Scientist: The target is the tail fiber assembly protein of a lambdoid prophage from Enterobacteriaceae. The site is a mostly helical surface with adjoining loops.

Target sequence: MPAVEAAEAQRQSLIDAAMASISLIQLKLQAGRKLTQAETTRLNAVLDYIDAVTATDTSTAPDVIWPELPEA

Starting antibody Fv: VH: QVELVQSGAEVKKPGESLKISCKGSGYTFTSYLLGWVRQAPGKGLEWMGIILPKNGDTRYSPSFQGQVTISADKSISTAYLQWSSLKASDTAMYYCARVSSDFQSIDFYYWGQGTLVTVSS VL: DIALTQPASVSGSPGQSITISCTGTSSDVRGYEYVSWYQQHPGKAPKLMIYEDSKRPSGVSNRFSGSKSGNTASLTISGLQAEDEADYYCSSLDIIGSILVFGGGTKLTVL

Modelled complex:
Amino acid sequence: MPAVEAAEAQRQSLIDAAMASISLIQLKLQAGRKLTQAETTRLNAVLDYIDAVTATDTSTAPDVIWPELPEA
Amino acid sequence: QVELVQSGAEVKKPGESLKISCKGSGYTFTSYLLGWVRQAPGKGLEWMGIILPKNGDTRYSPSFQGQVTISADKSISTAYLQWSSLKASDTAMYYCARVSSDFQSIDFYYWGQGTLVTVSS
Amino acid sequence: DIALTQPASVSGSPGQSITISCTGTSSDVRGYEYVSWYQQHPGKAPKLMIYEDSKRPSGVSNRFSGSKSGNTASLTISGLQAEDEADYYCSSLDIIGSILVFGGGTKLTVL
Repeated sequence: MPAVEAAEAQRQSLIDAAMASISLIQLKLQAGRKLTQAETTRLNAVLDYIDAVTATDTSTAPDVIWPELPEA
Repeated sequence: QVELVQSGAEVKKPGESLKISCKGSGYTFTSYLLGWVRQAPGKGLEWMGIILPKNGDTRYSPSFQGQVTISADKSISTAYLQWSSLKASDTAMYYCARVSSDFQSIDFYYWGQGTLVTVSS
Repeated sequence: DIALTQPASVSGSPGQSITISCTGTSSDVRGYEYVSWYQQHPGKAPKLMIYEDSKRPSGVSNRFSGSKSGNTASLTISGLQAEDEADYYCSSLDIIGSILVFGGGTKLTVL
């Protein structure tokens, strides 16, 4: 179904953008650096968002209501 | 003693390619983030991006994403900044800089001497 | 996008104290973490003077001090000397945008 396929593509796009928004935090972790409290809070908020986007029901396409990525 | 030694000044024409280098010594090159910073003549500092040489992963400033390539060759402890087609607006001083040993922040404590790139017809 | 605003220039006489400000463009400081300050003399690479708002790297004079209150960071130079004449840049991490940001820079003149 084109509307459901489009919604599932949107889900992946939202997840990809969310991962990109923490890419500097990921680089710090890969370099063995500690995160600050603010960075940890941001990372957890983004991971919670990804979980919510993953759980969103796309069977209601095109009327899907996506979670919003919180601001810090 | 940590040192970052950059390649020499370049005079180029628009449309030419260029790859400049930054060789790190006195530390474990693969273990530290290394950034590139641009300074156009008479202008301020601009962050271009950062690389972890261990795995080659990068983060670019949105202003420079798709405009340059940041890379590293860990076998010779060298990072690179590369253009496929230079523009006159690429005329600037380019610095490489290594992140400090402070675990809580991203600060550039060690700097290369800079590479002046001049692009003119 | 978060910008760091600095005055274009400041001046002072030898022996005086001066302060350079660095203000985030948003009144909400949620995207900022730690502010760093760099000194740059003409033709030279920048030098890190202050990190984590107020800490000095080894070898930096205690005449340089940093502070942050709300959305504004400050670099204070006491006992101003001719050698302090340089450009000064603040820098911070935009956590939400996942980018490093430099302020526009401040030219310090010692008269």

Colleague: All structures and binding outcomes here come from computation, not experiment. HC and LC mark the antibody's heavy and light chains, each numbered sequentially.

Scientist: The first design has serine in place of HC Asn55, phenylalanine in place of LC Tyr34 and valine in place of LC Ile96. What happens?

Colleague: Asn55 hydrogen-bonds to target Gln30, Tyr34 rests on target Thr36, and Ile96 touches target Arg42, Glu71 and Ala72. The design ranks about level, so the start remains the parent, our best so far. These conservative substitutions keep most contacts, though valine loses Glu71 and HC Lys54 loses its bond to Gln30's backbone.

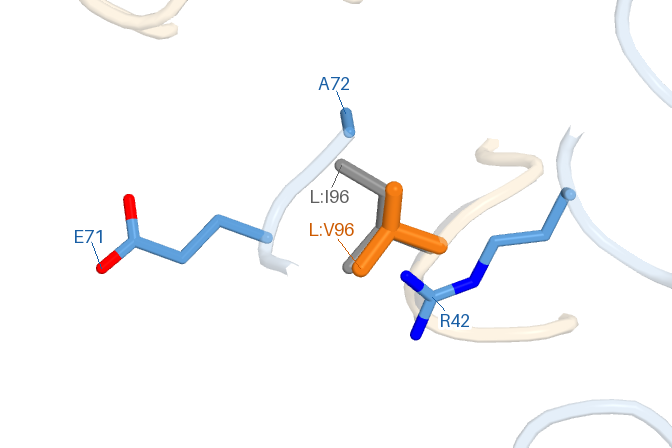
Valine (orange) in place of LC Ile96 (gray), with target Arg42, Glu71 and Ala72 (blue). These views use one predicted model apiece and draw its polar contacts as dashes; a bond that most other predictions lack is treated as absent in the text.

Scientist: What about glutamate in place of LC Arg30, phenylalanine in place of LC Ile95 and isoleucine in place of LC Ser98?

Colleague: Arg30 forms a salt bridge with target Glu71. In CDR-L3, Ile95 touches target Glu39 and Arg42, while Ser98 hydrogen-bonds to target Leu24's backbone. This ranks far lower, with no reliable pose. Charge repulsion or crowding could be responsible.

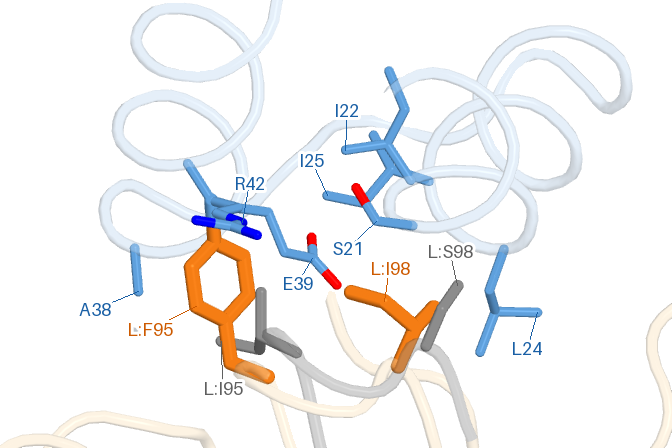
Isoleucine in place of LC Ser98 and phenylalanine in place of LC Ile95, with target Leu24, Glu39 and Arg42.

Scientist: In CDR-H3, methionine in place of HC Asp102 and leucine in place of HC Phe103?

Colleague: Asp102 has no stable contact, and Phe103 grazes target Arg33. The pair is computed to be unfavorable. Leucine's backbone gains a hydrogen bond to Arg33, so the contacts don't explain the drop.

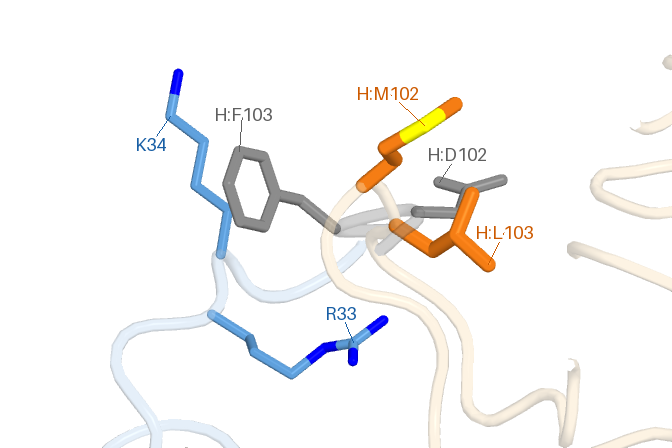
Leucine in place of HC Phe103 and methionine in place of HC Asp102, with target Arg33 and Lys34.

Scientist: Aspartate in place of HC Leu52, with arginine in place of LC Ile95?

Colleague: Leu52, in CDR-H2, lies against target Gln30 and Ala31, and Ile95 against target Glu39 and Arg42. The design is much less likely to bind, by the model, and its placement is uncertain. Both positions may need closely fitting nonpolar side chains.

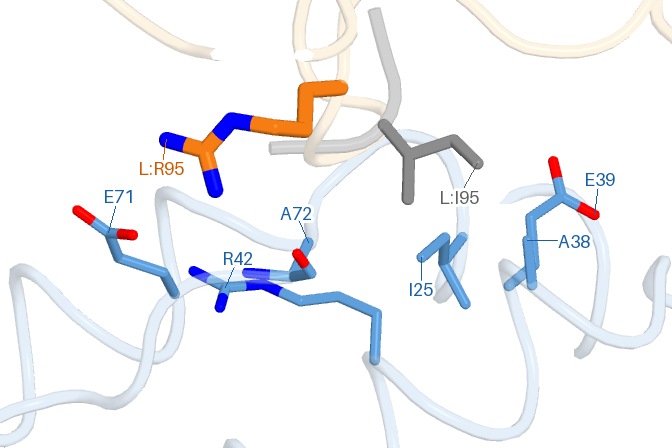
Arginine in place of LC Ile95, with target Glu39 and Arg42.

Scientist: Histidine in place of HC Leu33, leucine in place of HC Arg59 and leucine in place of HC Val99?

Colleague: Leu33 meets target Leu27, Lys28 and Ala31. Arg59 hydrogen-bonds to target Ser23 and touches target Leu24, while Val99 skims target Arg33. The combination is predicted to diminish binding sharply. No dependable pose emerges; polar histidine may suit that largely nonpolar patch poorly.

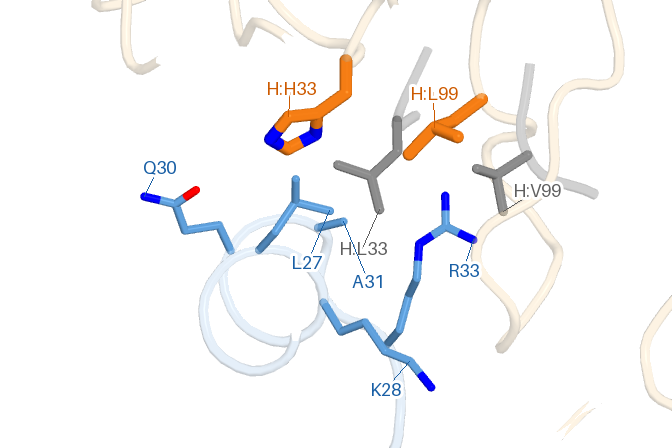
Histidine in place of HC Leu33 and leucine in place of HC Val99, with target Leu27, Lys28 and Arg33.

Scientist: Threonine in place of HC Ser31, phenylalanine in place of HC Ser100 and methionine in place of LC Ile96?

Colleague: The serines just brush target Ala31 and Arg33, respectively, and Ile96 contacts target Arg42, Glu71 and Ala72. This ranks lower. Those contacts persist and LC Ser98 gains others, leaving the cause unclear.

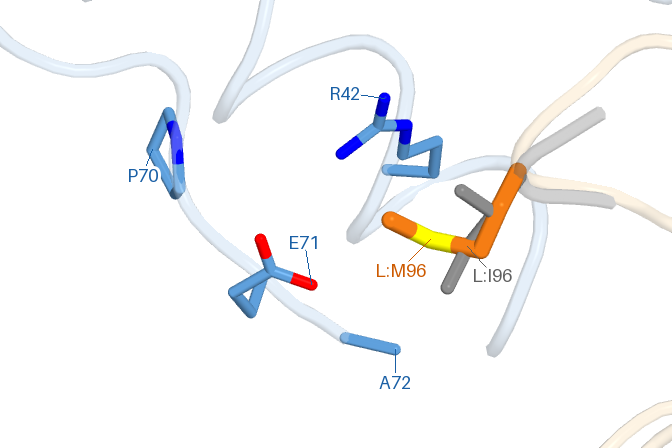
Methionine in place of LC Ile96, with target Arg42, Glu71 and Ala72.

Scientist: Asparagine in place of LC Leu93 and tyrosine in place of LC Ile95?

Colleague: Leu93 sits against target Leu24, and Ile95 against target Glu39 and Arg42. By the model, the design is less likely to bind. Its pose is unresolved, but asparagine may be too short or tyrosine too bulky.

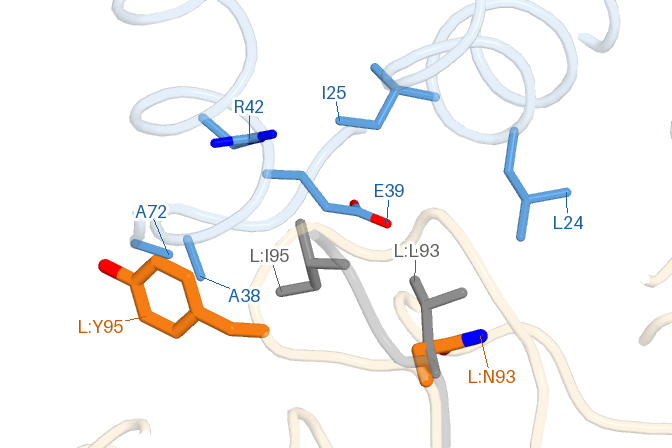
Tyrosine in place of LC Ile95 and asparagine in place of LC Leu93, overlaid on the parent's pose, with target Leu24, Glu39 and Arg42.

Scientist: Methionine in place of HC Ile50, aspartate in place of HC Phe103 and phenylalanine in place of LC Ser98?

Colleague: Ile50 grazes target Leu24 and Leu27, and Phe103 target Arg33. Ser98 touches target Ser21 and bonds to Leu24's backbone. The set is computed to be strongly unfavorable, without a convincing pose. Replacing that small serine with a bulky hydrophobe is again a suspect.

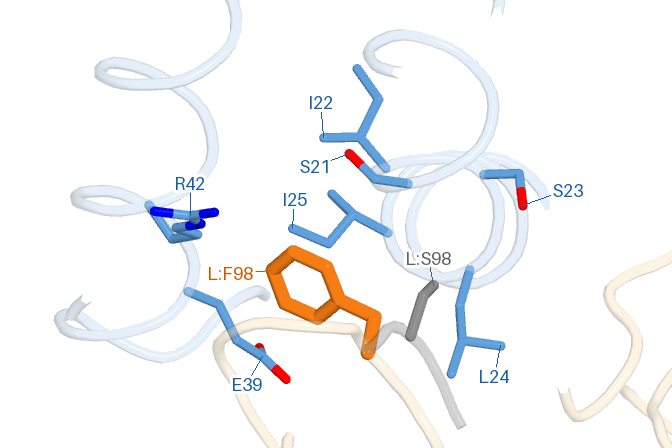
Phenylalanine in place of LC Ser98, with target Ser21 and Leu24.

Scientist: Asparagine in place of HC Asp57 and arginine in place of LC Gly31?

Colleague: Asp57 hydrogen-bonds to target Gln30, while Gly31 has no lasting contact. The pair is predicted to boost binding, and this design becomes the parent. Asparagine keeps the bond, arginine finds no stable partner, and LC Ile95 loses target Arg42. The contacts don't account for the gain, though the more positive charge might contribute.

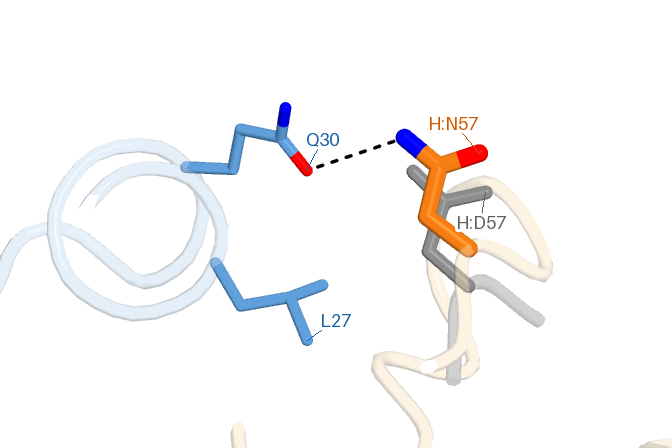
Asparagine in place of HC Asp57, with target Leu27 and Gln30.

Scientist: Glutamate in place of both HC Asp102 and LC Asp28?

Colleague: Asp102 lacks a consistent partner, and Asp28 just reaches target Glu71. The ranking is essentially unchanged, so the parent stays. Neither glutamate holds a contact, though LC Glu33 gains target Ala38 and LC Ile96 gains Glu71. Lengthening these peripheral acids probably matters little.

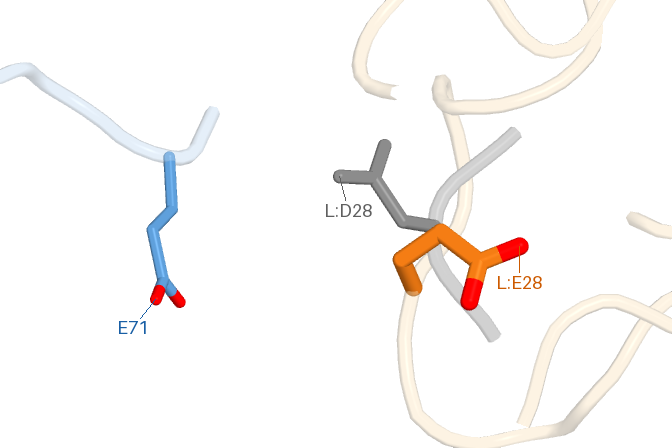
Glutamate in place of LC Asp28, with target Glu71.

Scientist: Glutamate in place of HC Asp102 again, with asparagine in place of HC Gln104?

Colleague: Of these, only Gln104 engages, touching target Thr36 and bonding through its backbone to target Lys28. The pair is computed to be roughly neutral and isn't kept. Asparagine loses Thr36 but retains the backbone bond, which presumably needs no particular side chain.

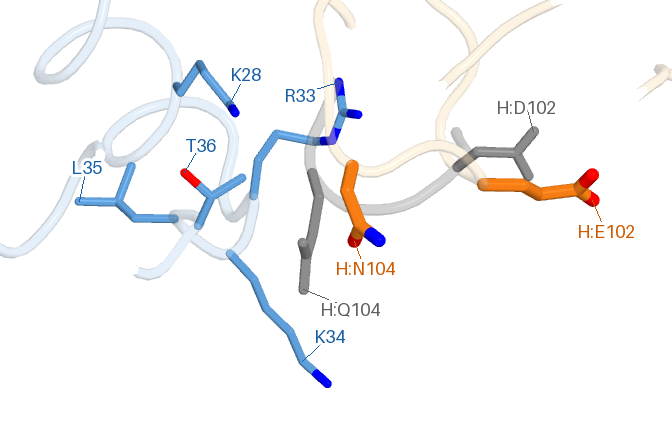
Asparagine in place of HC Gln104 and glutamate in place of HC Asp102, with target Lys28 and Thr36.

Scientist: Isoleucine in place of HC Leu52 and glycine in place of LC Arg30?

Colleague: Leu52 touches target Gln30 and Ala31; in this parent, Arg30 has no stable contact. The design ranks far lower and cannot be placed reliably. Isoleucine's branching may fit badly, or glycine may loosen CDR-L1.

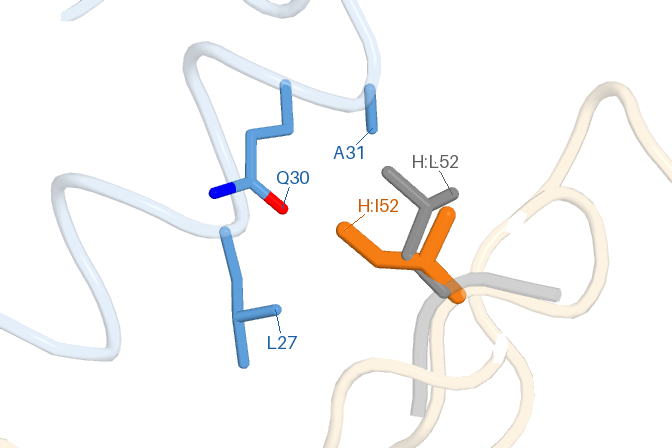
Isoleucine in place of HC Leu52, with target Leu27, Gln30 and Ala31.

Scientist: Leucine in place of HC Arg59, glutamine in place of HC Asp102 and tryptophan in place of HC Gln104?

Colleague: Arg59 engages target Ser23 and Leu24, Gln104 meets target Lys28 and Thr36, and Asp102 remains unpartnered. These substitutions are predicted to diminish binding. Tryptophan adds target Lys34 and Leu35, but the Ser23 bond disappears, HC Ile106 leaves Leu24, and LC Ser98 leaves target Ser21. Losses along the helix may outweigh gains on the loop.

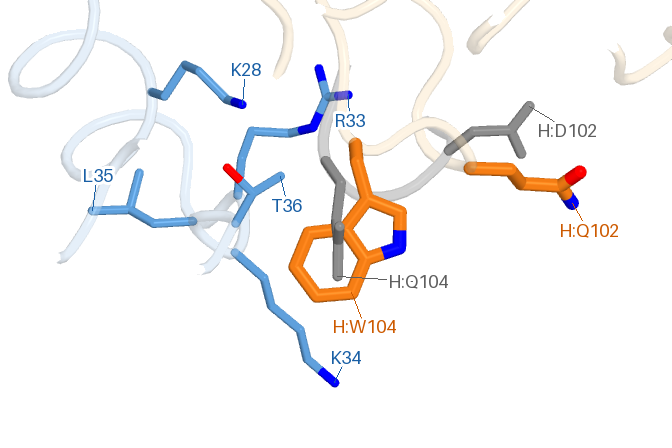
Tryptophan in place of HC Gln104 and glutamine in place of HC Asp102, with target Lys28, Lys34, Leu35 and Thr36.

Scientist: Proline in place of HC Arg59, methionine in place of HC Ser105 and valine in place of HC Ile106?

Colleague: Arg59 bonds to target Ser23, Ser105's backbone bonds to target Arg33, and Ile106 lies against target Leu24 and Lys28. This ranks lower. Proline and methionine both touch Leu24, and CDR-H2 gains target Leu27, but both bonds vanish, valine holds no contact and LC Leu93 loses Leu24. The new packing apparently cannot compensate.

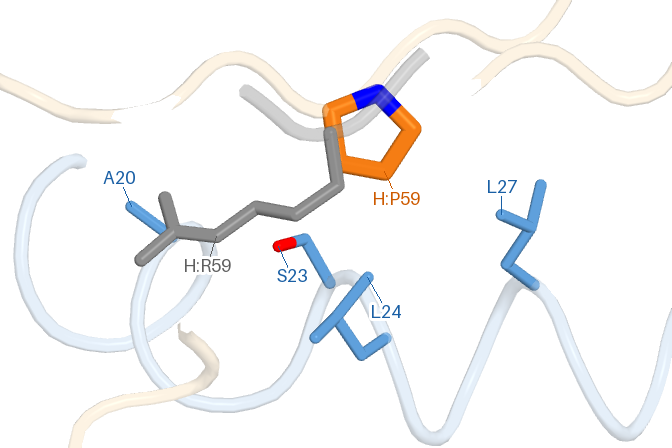
Proline in place of HC Arg59, with target Ser23, Leu24 and Leu27.

Scientist: Glycine in place of HC Ser101, aspartate in place of LC Glu33 and glutamine in place of LC Leu93?

Colleague: Ser101 has no regular contact, Glu33 hydrogen-bonds to target Thr36, and Leu93 touches target Leu24. The design is more likely to bind, by the model, and becomes the parent. Glycine grazes target Arg33, and aspartate keeps the Thr36 bond despite lying near like-charged target Glu39. Glutamine retains Leu24 and adds a hydrogen bond to Glu39, which may help, though no substitution is isolated. Meanwhile HC Arg59 and HC Ser100 lose their bonds to target Ser23 and Arg33, respectively.

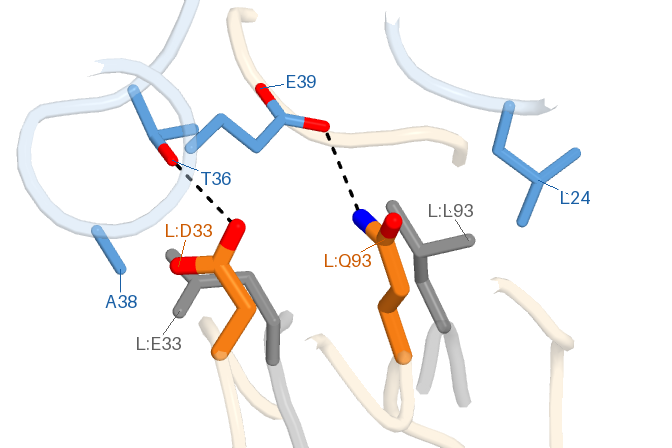
Aspartate in place of LC Glu33 and glutamine in place of LC Leu93, with target Leu24, Thr36 and Glu39.

Scientist: Which design is best overall?

Colleague: That one, carrying HC Asn57 and Gly101 with LC Arg31, Asp33 and Gln93. It ranks far higher than the start, with moderate confidence in its predicted interface.

Its sequence: VH: QVELVQSGAEVKKPGESLKISCKGSGYTFTSYLLGWVRQAPGKGLEWMGIILPKNGNTRYSPSFQGQVTISADKSISTAYLQWSSLKASDTAMYYCARVSGDFQSIDFYYWGQGTLVTVSS VL: DIALTQPASVSGSPGQSITISCTGTSSDVRRYDYVSWYQQHPGKAPKLMIYEDSKRPSGVSNRFSGSKSGNTASLTISGLQAEDEADYYCSSQDIIGSILVFGGGTKLTVL

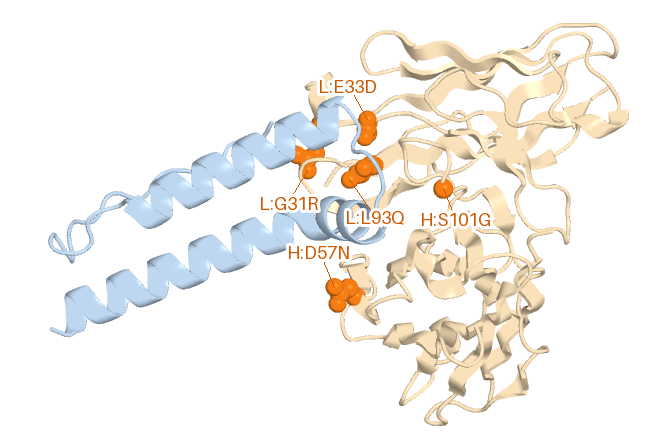
The final complex, with the target pale blue, the binder pale orange and side chains differing from the start as orange spheres.

Scientist: So what does this target want?

Colleague: The predictions favor nonpolar packing along the target helix from Leu24 to Ala31, supplied by HC Leu33, Leu52 and Ile106, with HC Arg59 alongside. LC Ile95 and Ile96 provide aliphatic cover around target Arg42. Polar partners complete the interface: HC Asn55 and Asn57 for target Gln30, LC Asp33 for target Thr36, LC Gln93 for target Glu39, and small LC Ser98 for the helix backbone. CDR-H3's own backbone bonds to target Lys28 and Arg33.

The predictions argue against bulky residues at LC 98, aromatics or arginine at LC 95, and replacing HC Leu52, HC Arg59 or LC Arg30. Since the substitutions always come in groups, each preference remains an inference.